Interviewer: The target is pig triokinase/FMN cyclase (TKFC): KQMVRVLERVCTTLLGLEDQLNALDRAAGDGDCGTTHSRAARAIQGWLKESPPPASPAQLLSKLSLLLLEKMGGSSGALYGLFLTAAAQPLKAKTDLAAWSAAMDAGLEAMQKYGKAAPGDRTMLDSLWAAGQELQAWKSPGANLLPVLTKALLENAEAAAEATKNMEAGAGRASYISSARLDQPDPGAVAAAAILRAILE

The starting nanobody is: QLQLVESGGGLVQPGGSLRLSCEASGFTFSGYAMGWYRQAPGKQRELVAMIWDAGYTIYADSVKGRFTISRDNAKNTVYLQMNSLRPEDTAIYYCAAQGYPIQSSKDYWGKGTPVTVSS

Computed backbone of the complex, before any changes:
Amino acid sequence: KQMVRVLERVCTTLLGLEDQLNALDRAAGDGDCGTTHSRAARAIQGWLKESPPPASPAQLLSKLSLLLLEKMGGSSGALYGLFLTAAAQPLKAKTDLAAWSAAMDAGLEAMQKYGKAAPGDRTMLDSLWAAGQELQAWKSPGANLLPVLTKALLENAEAAAEATKNMEAGAGRASYISSARLDQPDPGAVAAAAILRAILE
Amino acid sequence: QLQLVESGGGLVQPGGSLRLSCEASGFTFSGYAMGWYRQAPGKQRELVAMIWDAGYTIYADSVKGRFTISRDNAKNTVYLQMNSLRPEDTAIYYCAAQGYPIQSSKDYWGKGTPVTVSS
Repeated sequence: KQMVRVLERVCTTLLGLEDQLNALDRAAGDGDCGTTHSRAARAIQGWLKESPPPASPAQLLSKLSLLLLEKMGGSSGALYGLFLTAAAQPLKAKTDLAAWSAAMDAGLEAMQKYGKAAPGDRTMLDSLWAAGQELQAWKSPGANLLPVLTKALLENAEAAAEATKNMEAGAGRASYISSARLDQPDPGAVAAAAILRAILE
Repeated sequence: QLQLVESGGGLVQPGGSLRLSCEASGFTFSGYAMGWYRQAPGKQRELVAMIWDAGYTIYADSVKGRFTISRDNAKNTVYLQMNSLRPEDTAIYYCAAQGYPIQSSKDYWGKGTPVTVSS
């Protein structure tokens, strides 16, 4: 039941950001980043109406990966699918904080190795990377420190998303806008930070 | 003129095998994640398998262990080896290309190749 509430909060967040993300996407792209994320949100909502989500985190991430690859599409869907499938592997045996840190690391490595993205390339990876670095730095906080970790993680992800406004494109659509910074944050990075906030609030 | 052309479909008996091919023209294969999707009559299109540039693969649960996706970037071709075919694998199979995060938001699709698994 708690997992369903988290997933619905993510969906509501993404649907509410559709126009904003599309507007940001027009600076260097096709203007459809918000539409693409809304398509993902609607697919998740439809899935939740038909089935309860798996109780196992590993199974949950694997199912979400397939759902996004199938229904979201586009480069964002491919990247999220890659991240979620890789992140599911460390969660098969354990689901403690160390396992979630390993899951984040595995997802980020897959995006870099197979998705050809790197920190500083002005993509959703920039937000996720910042979150992952914070999670890795804390490793094994006590339960009374989890709120501090959560706040720091979200602040880092959101700051990294904002910082993409100063980045030159390393790969993808923004890369054809040579010589000029875009002066607006990357919509994929903004969406990723919003997803993290929806999950952790 | 970006094009994906599938081939290798046909009629096969249950338990048999087919190998589908999809050749790309008009773009470099190395900038795309490649996928196979299928659509049976009266159903929505569903994912079968995806493969990323350096060979990472993801399979739908229904085909895992029976189907293998592979790619040959030098030939701009992606393959789907389908073994232990079942009647429920009957569908039109589509090849798709999805750009990496900042190369293209558009999915490119082939016209499909029909596969029928029947006695």

Designer: All structures and outcomes here are computed predictions, not laboratory measurements.

Interviewer: Numbering sequentially along each chain, does W52I/Q98H in the binder leave binding intact?

Designer: No, it is predicted to impair binding severely. Trp52 in CDR2 rests against the target's Leu69, Ala78, Leu82 and Tyr114, while Gln98 in CDR3 only grazes the surface. The variant has no reliable placement. Losing the broad ring may matter, but the two effects can't be separated. The start remains the working design.

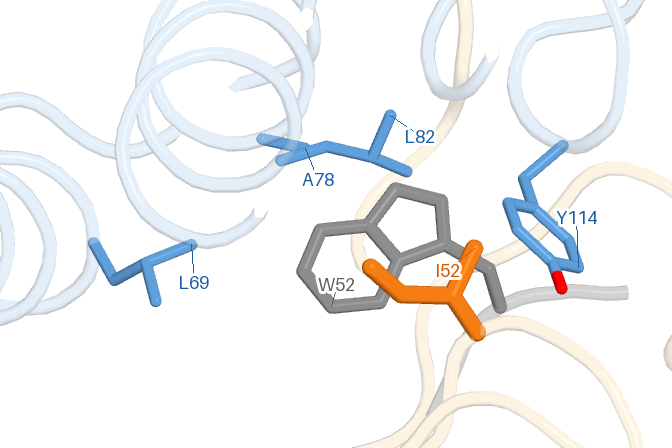
W52I is shown with the old side chain gray, the new one orange, and target residues Leu69, Ala78, Leu82 and Tyr114 blue. These views use one predicted model apiece and draw its polar contacts as dashes; a bond that most other predictions lack is treated as absent in the text.

Interviewer: Which binds more tightly, the A54E/Q98T variant or the working design?

Designer: The variant is predicted to, so both substitutions carry forward. Glu54 keeps alanine's contact with target Tyr114 and adds a salt bridge to the positively charged Lys116 nearby. Thr98 settles against target Gly74 and Ser75, where a short side chain may fit better than glutamine. Either could account for the gain.

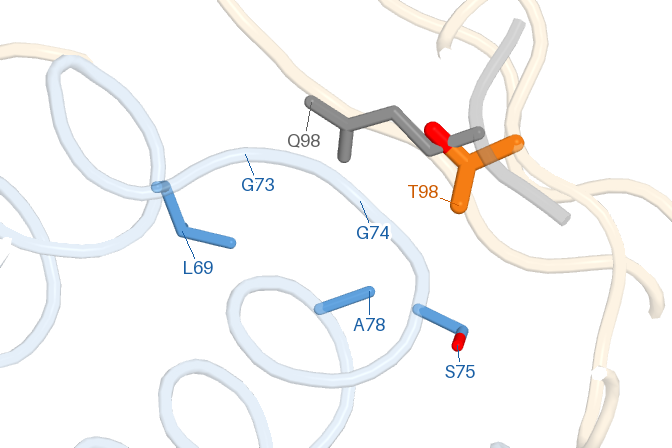
Q98T is shown near target Gly73, Gly74 and Ser75.

Interviewer: So if I introduce W52Y/G99L/Q103K, does binding go down?

Designer: No, predicted binding holds about steady. Tyr52 hydrogen-bonds to the backbone of target Ala78 but gives up Leu69 and Tyr114. Leu99, like glycine, hardly reaches target Ser75. Lys103 replaces a loosely engaged glutamine and pairs with target Asp25, while the binder's Glu54 and Asp61 lose their salt bridges. Gains and losses may cancel, and the working design stays.

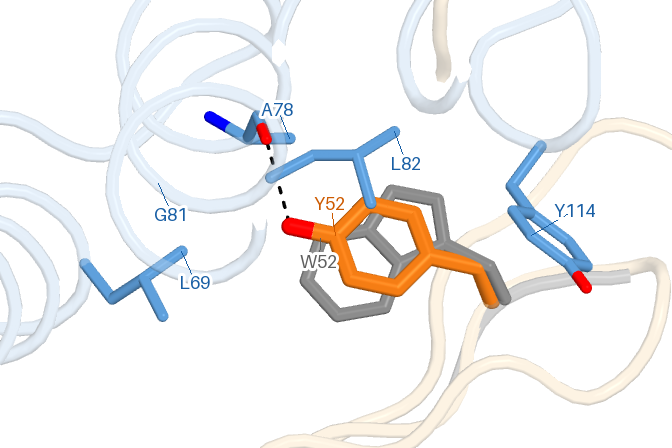
W52Y is shown among target Leu69, Ala78, Leu82 and Tyr114.

Interviewer: Does M50D/W52L/Y100N reduce affinity?

Designer: Yes, modelled affinity falls sharply, so none is kept. Met50 and Trp52 both cover target Leu69, and Tyr100 lies against target Gly115 and Lys116. The variant has no dependable pose to inspect, but removing two rings and putting a charge beside a hydrophobic patch is plausibly costly.

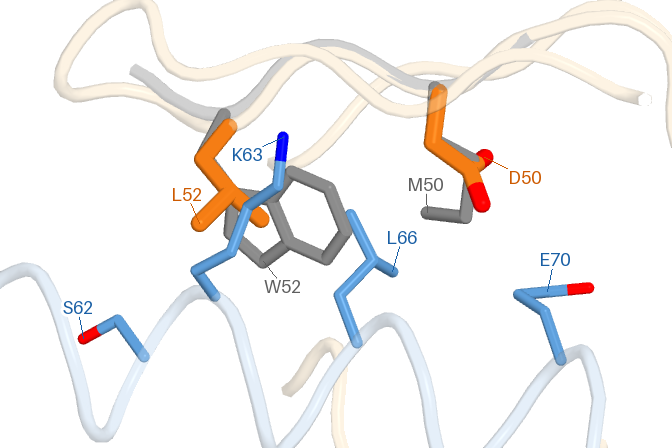
M50D/W52L is shown near target Ser62, Lys63, Leu66 and Glu70, with the old binder laid onto the new pose.

Interviewer: What does M50L/T98Q/Q103R do to affinity?

Designer: It greatly reduces predicted affinity, and the variant is set aside. Leu50 still meets target Leu69, Gln98 loses threonine's close fit, and Arg103 makes a backbone hydrogen bond with target Gly172. The binder shifts, and its Tyr37 and Trp52 lose their hold on target Leu69. That may be the cost, though no single substitution can be blamed.

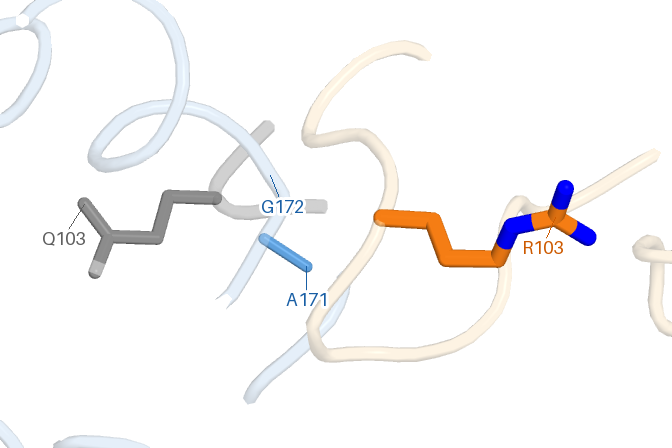
Q103R is shown near target Ala171 and Gly172, with the old binder laid onto the new pose.

Interviewer: Does the M50F/D53S/Q103G variant bind less or more avidly than the working design?

Designer: Slightly more avidly in the prediction, and it becomes the working design. Phe50 reaches target Ala78 as well as Leu69, a nonpolar surface suited to a ring. Ser53 stays peripheral, like the aspartate. Gly103 trades glutamine's glancing contacts for a backbone hydrogen bond to target Arg173, perhaps because glycine lets the loop bend more freely.

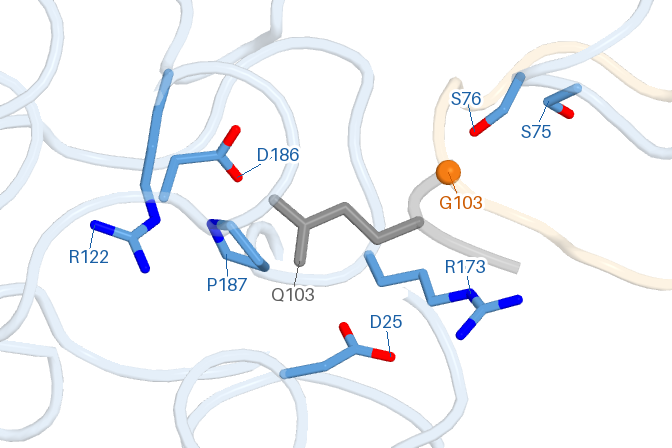
Q103G is shown near target Asp25, Ser75, Arg122 and Arg173.

Interviewer: Does W52S/Y59M/S105Q leave binding intact?

Designer: Yes, predicted binding is essentially untouched. Ser52 touches target Tyr114 but loses tryptophan's contacts with Leu69, Ala78, Gly81 and Leu82. Met59 remains marginal. Where Ser105 hydrogen-bonds to target Asp32, Gln105 lies against Asp32 and Thr36 and bonds to Ser75 and Ser76. Those additions may offset the missing ring. The working design is unchanged.

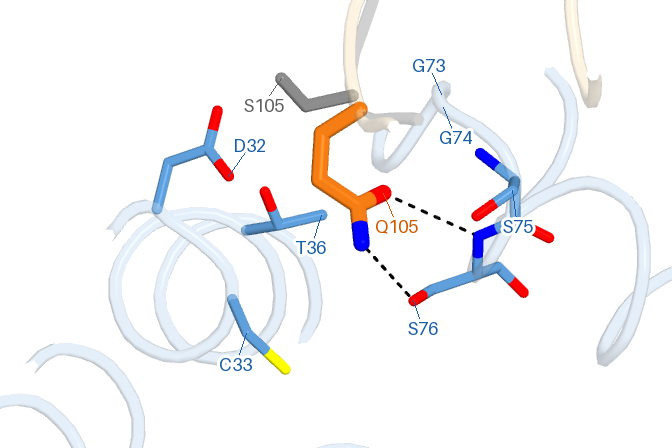
S105Q is shown among target Asp32, Thr36, Ser75 and Ser76.

Interviewer: Compare W52M/Y56Q with the working design: which binds more tightly?

Designer: The working design, by a wide predicted margin, so it stays. Of tryptophan's target partners, Met52 keeps only Leu82. Tyr56 spans target Leu82, Thr85, Ala86 and Tyr114, whereas Gln56 keeps only Tyr114. Two flexible chains probably cover this helical surface less well than two rings.

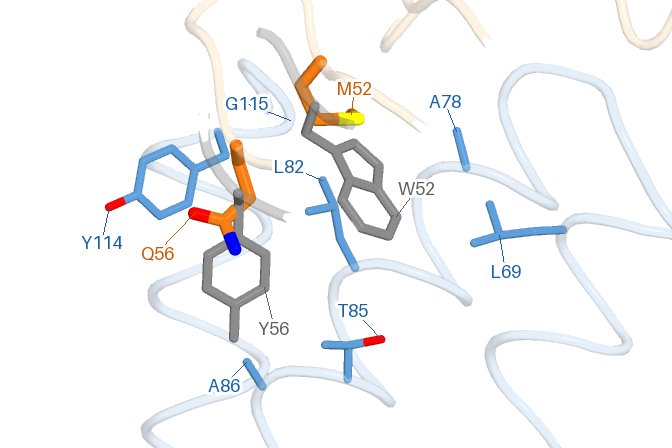
W52M/Y56Q is shown against target Leu82, Thr85, Ala86 and Tyr114.

Interviewer: If I introduce F50K alone, does binding go down?

Designer: Yes, computed binding drops steeply, and Phe50 is retained. Its ring sits on target Leu69 and Ala78, and with lysine no convincing complex emerges. This round isolates one position, and the likely problem is burying a charge against nonpolar side chains.

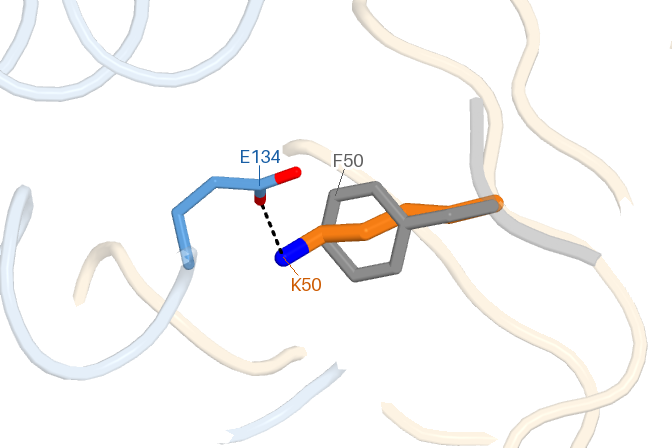
F50K is shown with target Glu134, the old binder laid onto the new pose.

Interviewer: Does T57Y/S105Y/K106H reduce affinity?

Designer: No, predicted affinity seems steady. Position 57 goes from brushing target Thr85 to having no lasting contact. Tyr105 spreads over target Asp25, Asp32, Cys33, Thr36 and Ser76, while His106, replacing a barely engaged lysine, takes over serine's hydrogen bond to Asp32. The contacts don't explain why the extra coverage brings no gain. Nothing carries forward.

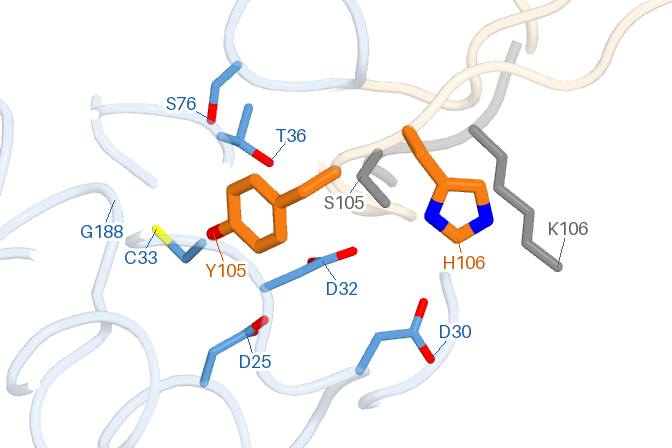
S105Y/K106H is shown near target Asp25, Asp32, Cys33 and Thr36.

Interviewer: What does G31D/W52Y/I102S do to affinity?

Designer: It raises predicted affinity slightly, and all three join the working design. Asp31 in CDR1 forms a salt bridge with target Lys116, where glycine has no stable contact. Tyr52 gives up target Leu69 and Gly81 but rests on Ala78 and Leu82, hydrogen-bonding to both backbones. Ser102 swaps isoleucine's faint contacts for a hydrogen bond to the backbone of target Ala171. Any of these polar links may contribute.

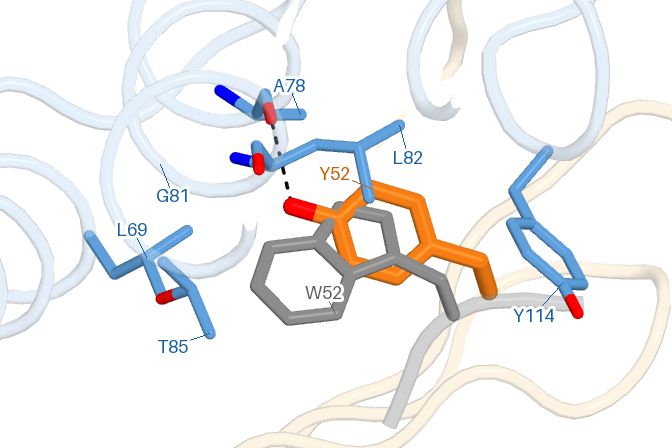
W52Y is shown beside target Leu69, Ala78, Gly81 and Leu82.

Interviewer: Does the Y52L/I58S variant bind less or more avidly?

Designer: Less avidly, as modelled, so it is dropped. Leu52 has no hydroxyl for those backbone bonds and moves to target Thr85, Ala86 and Tyr114. Ser58 exchanges isoleucine's packing against target Leu69 and Thr85 for hydrogen bonds to Ser62 and Thr85. The binder shifts, breaking its hydrogen bonds to target Leu69, Glu70 and Lys116.

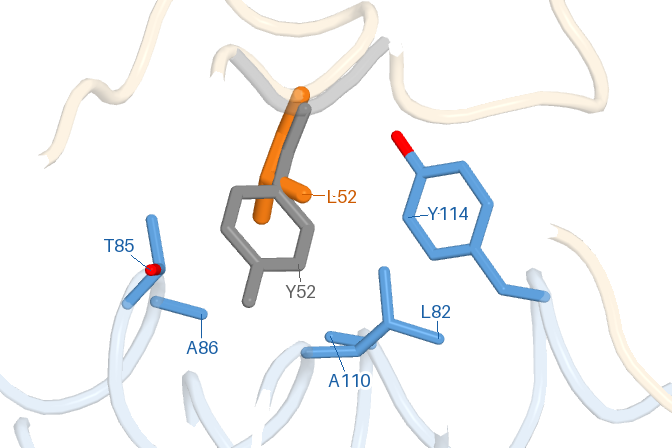
Y52L is shown near target Thr85, Ala86 and Tyr114, with the old binder laid onto the new pose.

Interviewer: Does I58S/S102F leave binding intact?

Designer: Yes, expected binding is about the same, and the working design stands. Ser58 now only skims isoleucine's partners. Phe102 loses serine's hydrogen bond but lies across target Asp121, Thr123 and Gly170 through Arg173. Tolerance of I58S here points toward Y52L as the previous round's problem, although Phe102 could be compensating.

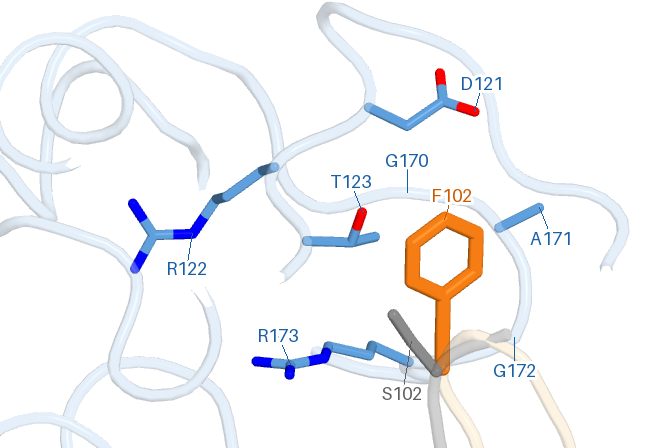
S102F is shown against target Asp121, Thr123 and Gly170 through Arg173.

Interviewer: Which binds more tightly, I58L/S102Q or the working design?

Designer: Neither; they are predicted to be about equivalent, so neither substitution is kept. Leu58 meets target Leu69 and Thr85 just as isoleucine does. Gln102 hydrogen-bonds to the backbone of target Arg122 instead of Ala171, and touches Thr123 and Ala171. Both look like even exchanges.

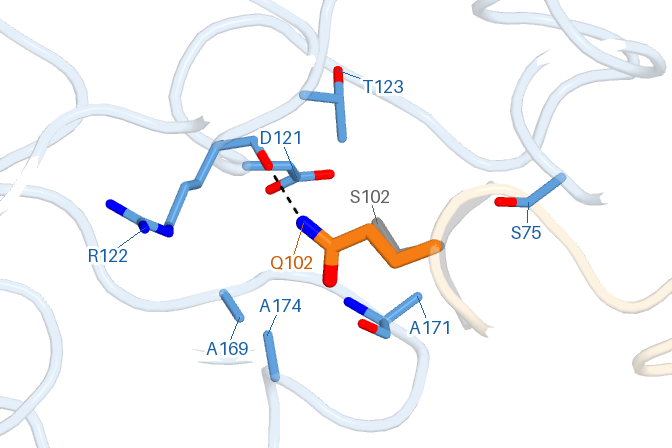
S102Q is shown near target Arg122, Thr123 and Ala171.

Interviewer: Which design comes out best overall?

Designer: The one carrying G31D/M50F/W52Y/D53S/A54E/Q98T/I102S/Q103G, predicted to bind far better than the start: QLQLVESGGGLVQPGGSLRLSCEASGFTFSDYAMGWYRQAPGKQRELVAFIYSEGYTIYADSVKGRFTISRDNAKNTVYLQMNSLRPEDTAIYYCAATGYPSGSSKDYWGKGTPVTVSS

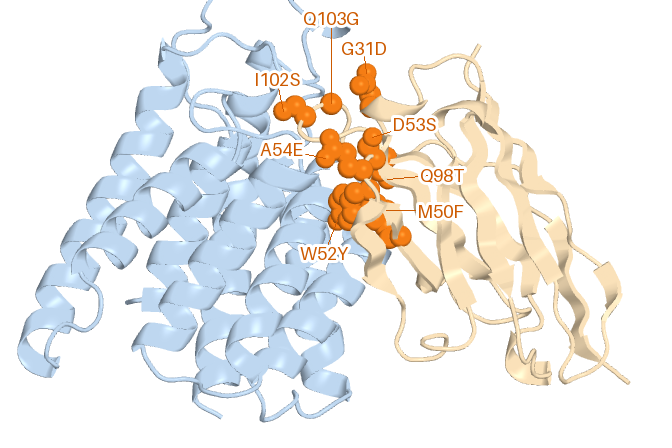
The final complex is shown with the target pale blue, the binder pale orange, and side chains that differ from the start as orange spheres.

Interviewer: What does this target want from a binder?

Designer: The predictions favor aromatic cover for the target's helical patch around Leu69, Ala78, Leu82 and Thr85, supplied by the binder's Phe50, Tyr52 and Tyr56, with Leu47 and isoleucine or leucine at 58 alongside. Framework residues Tyr37, Gln44 and Asp61 add polar links. Near target Lys116 they favor an acidic side chain, finally Asp31, while Tyr100 packs against that lysine.

In CDR3, they favor small residues such as Thr98 and Gly103, in a loop that hydrogen-bonds to target Asp32, Gly74, Ser75, Ala171 and Arg173. Binder positions 102 and 105 accept larger side chains without evident gain. Most of these preferences are inferred from grouped substitutions.

The clearest thing to avoid is a charge at position 50. Every variant with isoleucine, leucine or methionine at 52 also fares worse, though serine is tolerated there in a variant carrying Gln105, so a ring at 52 appears favored without being indispensable.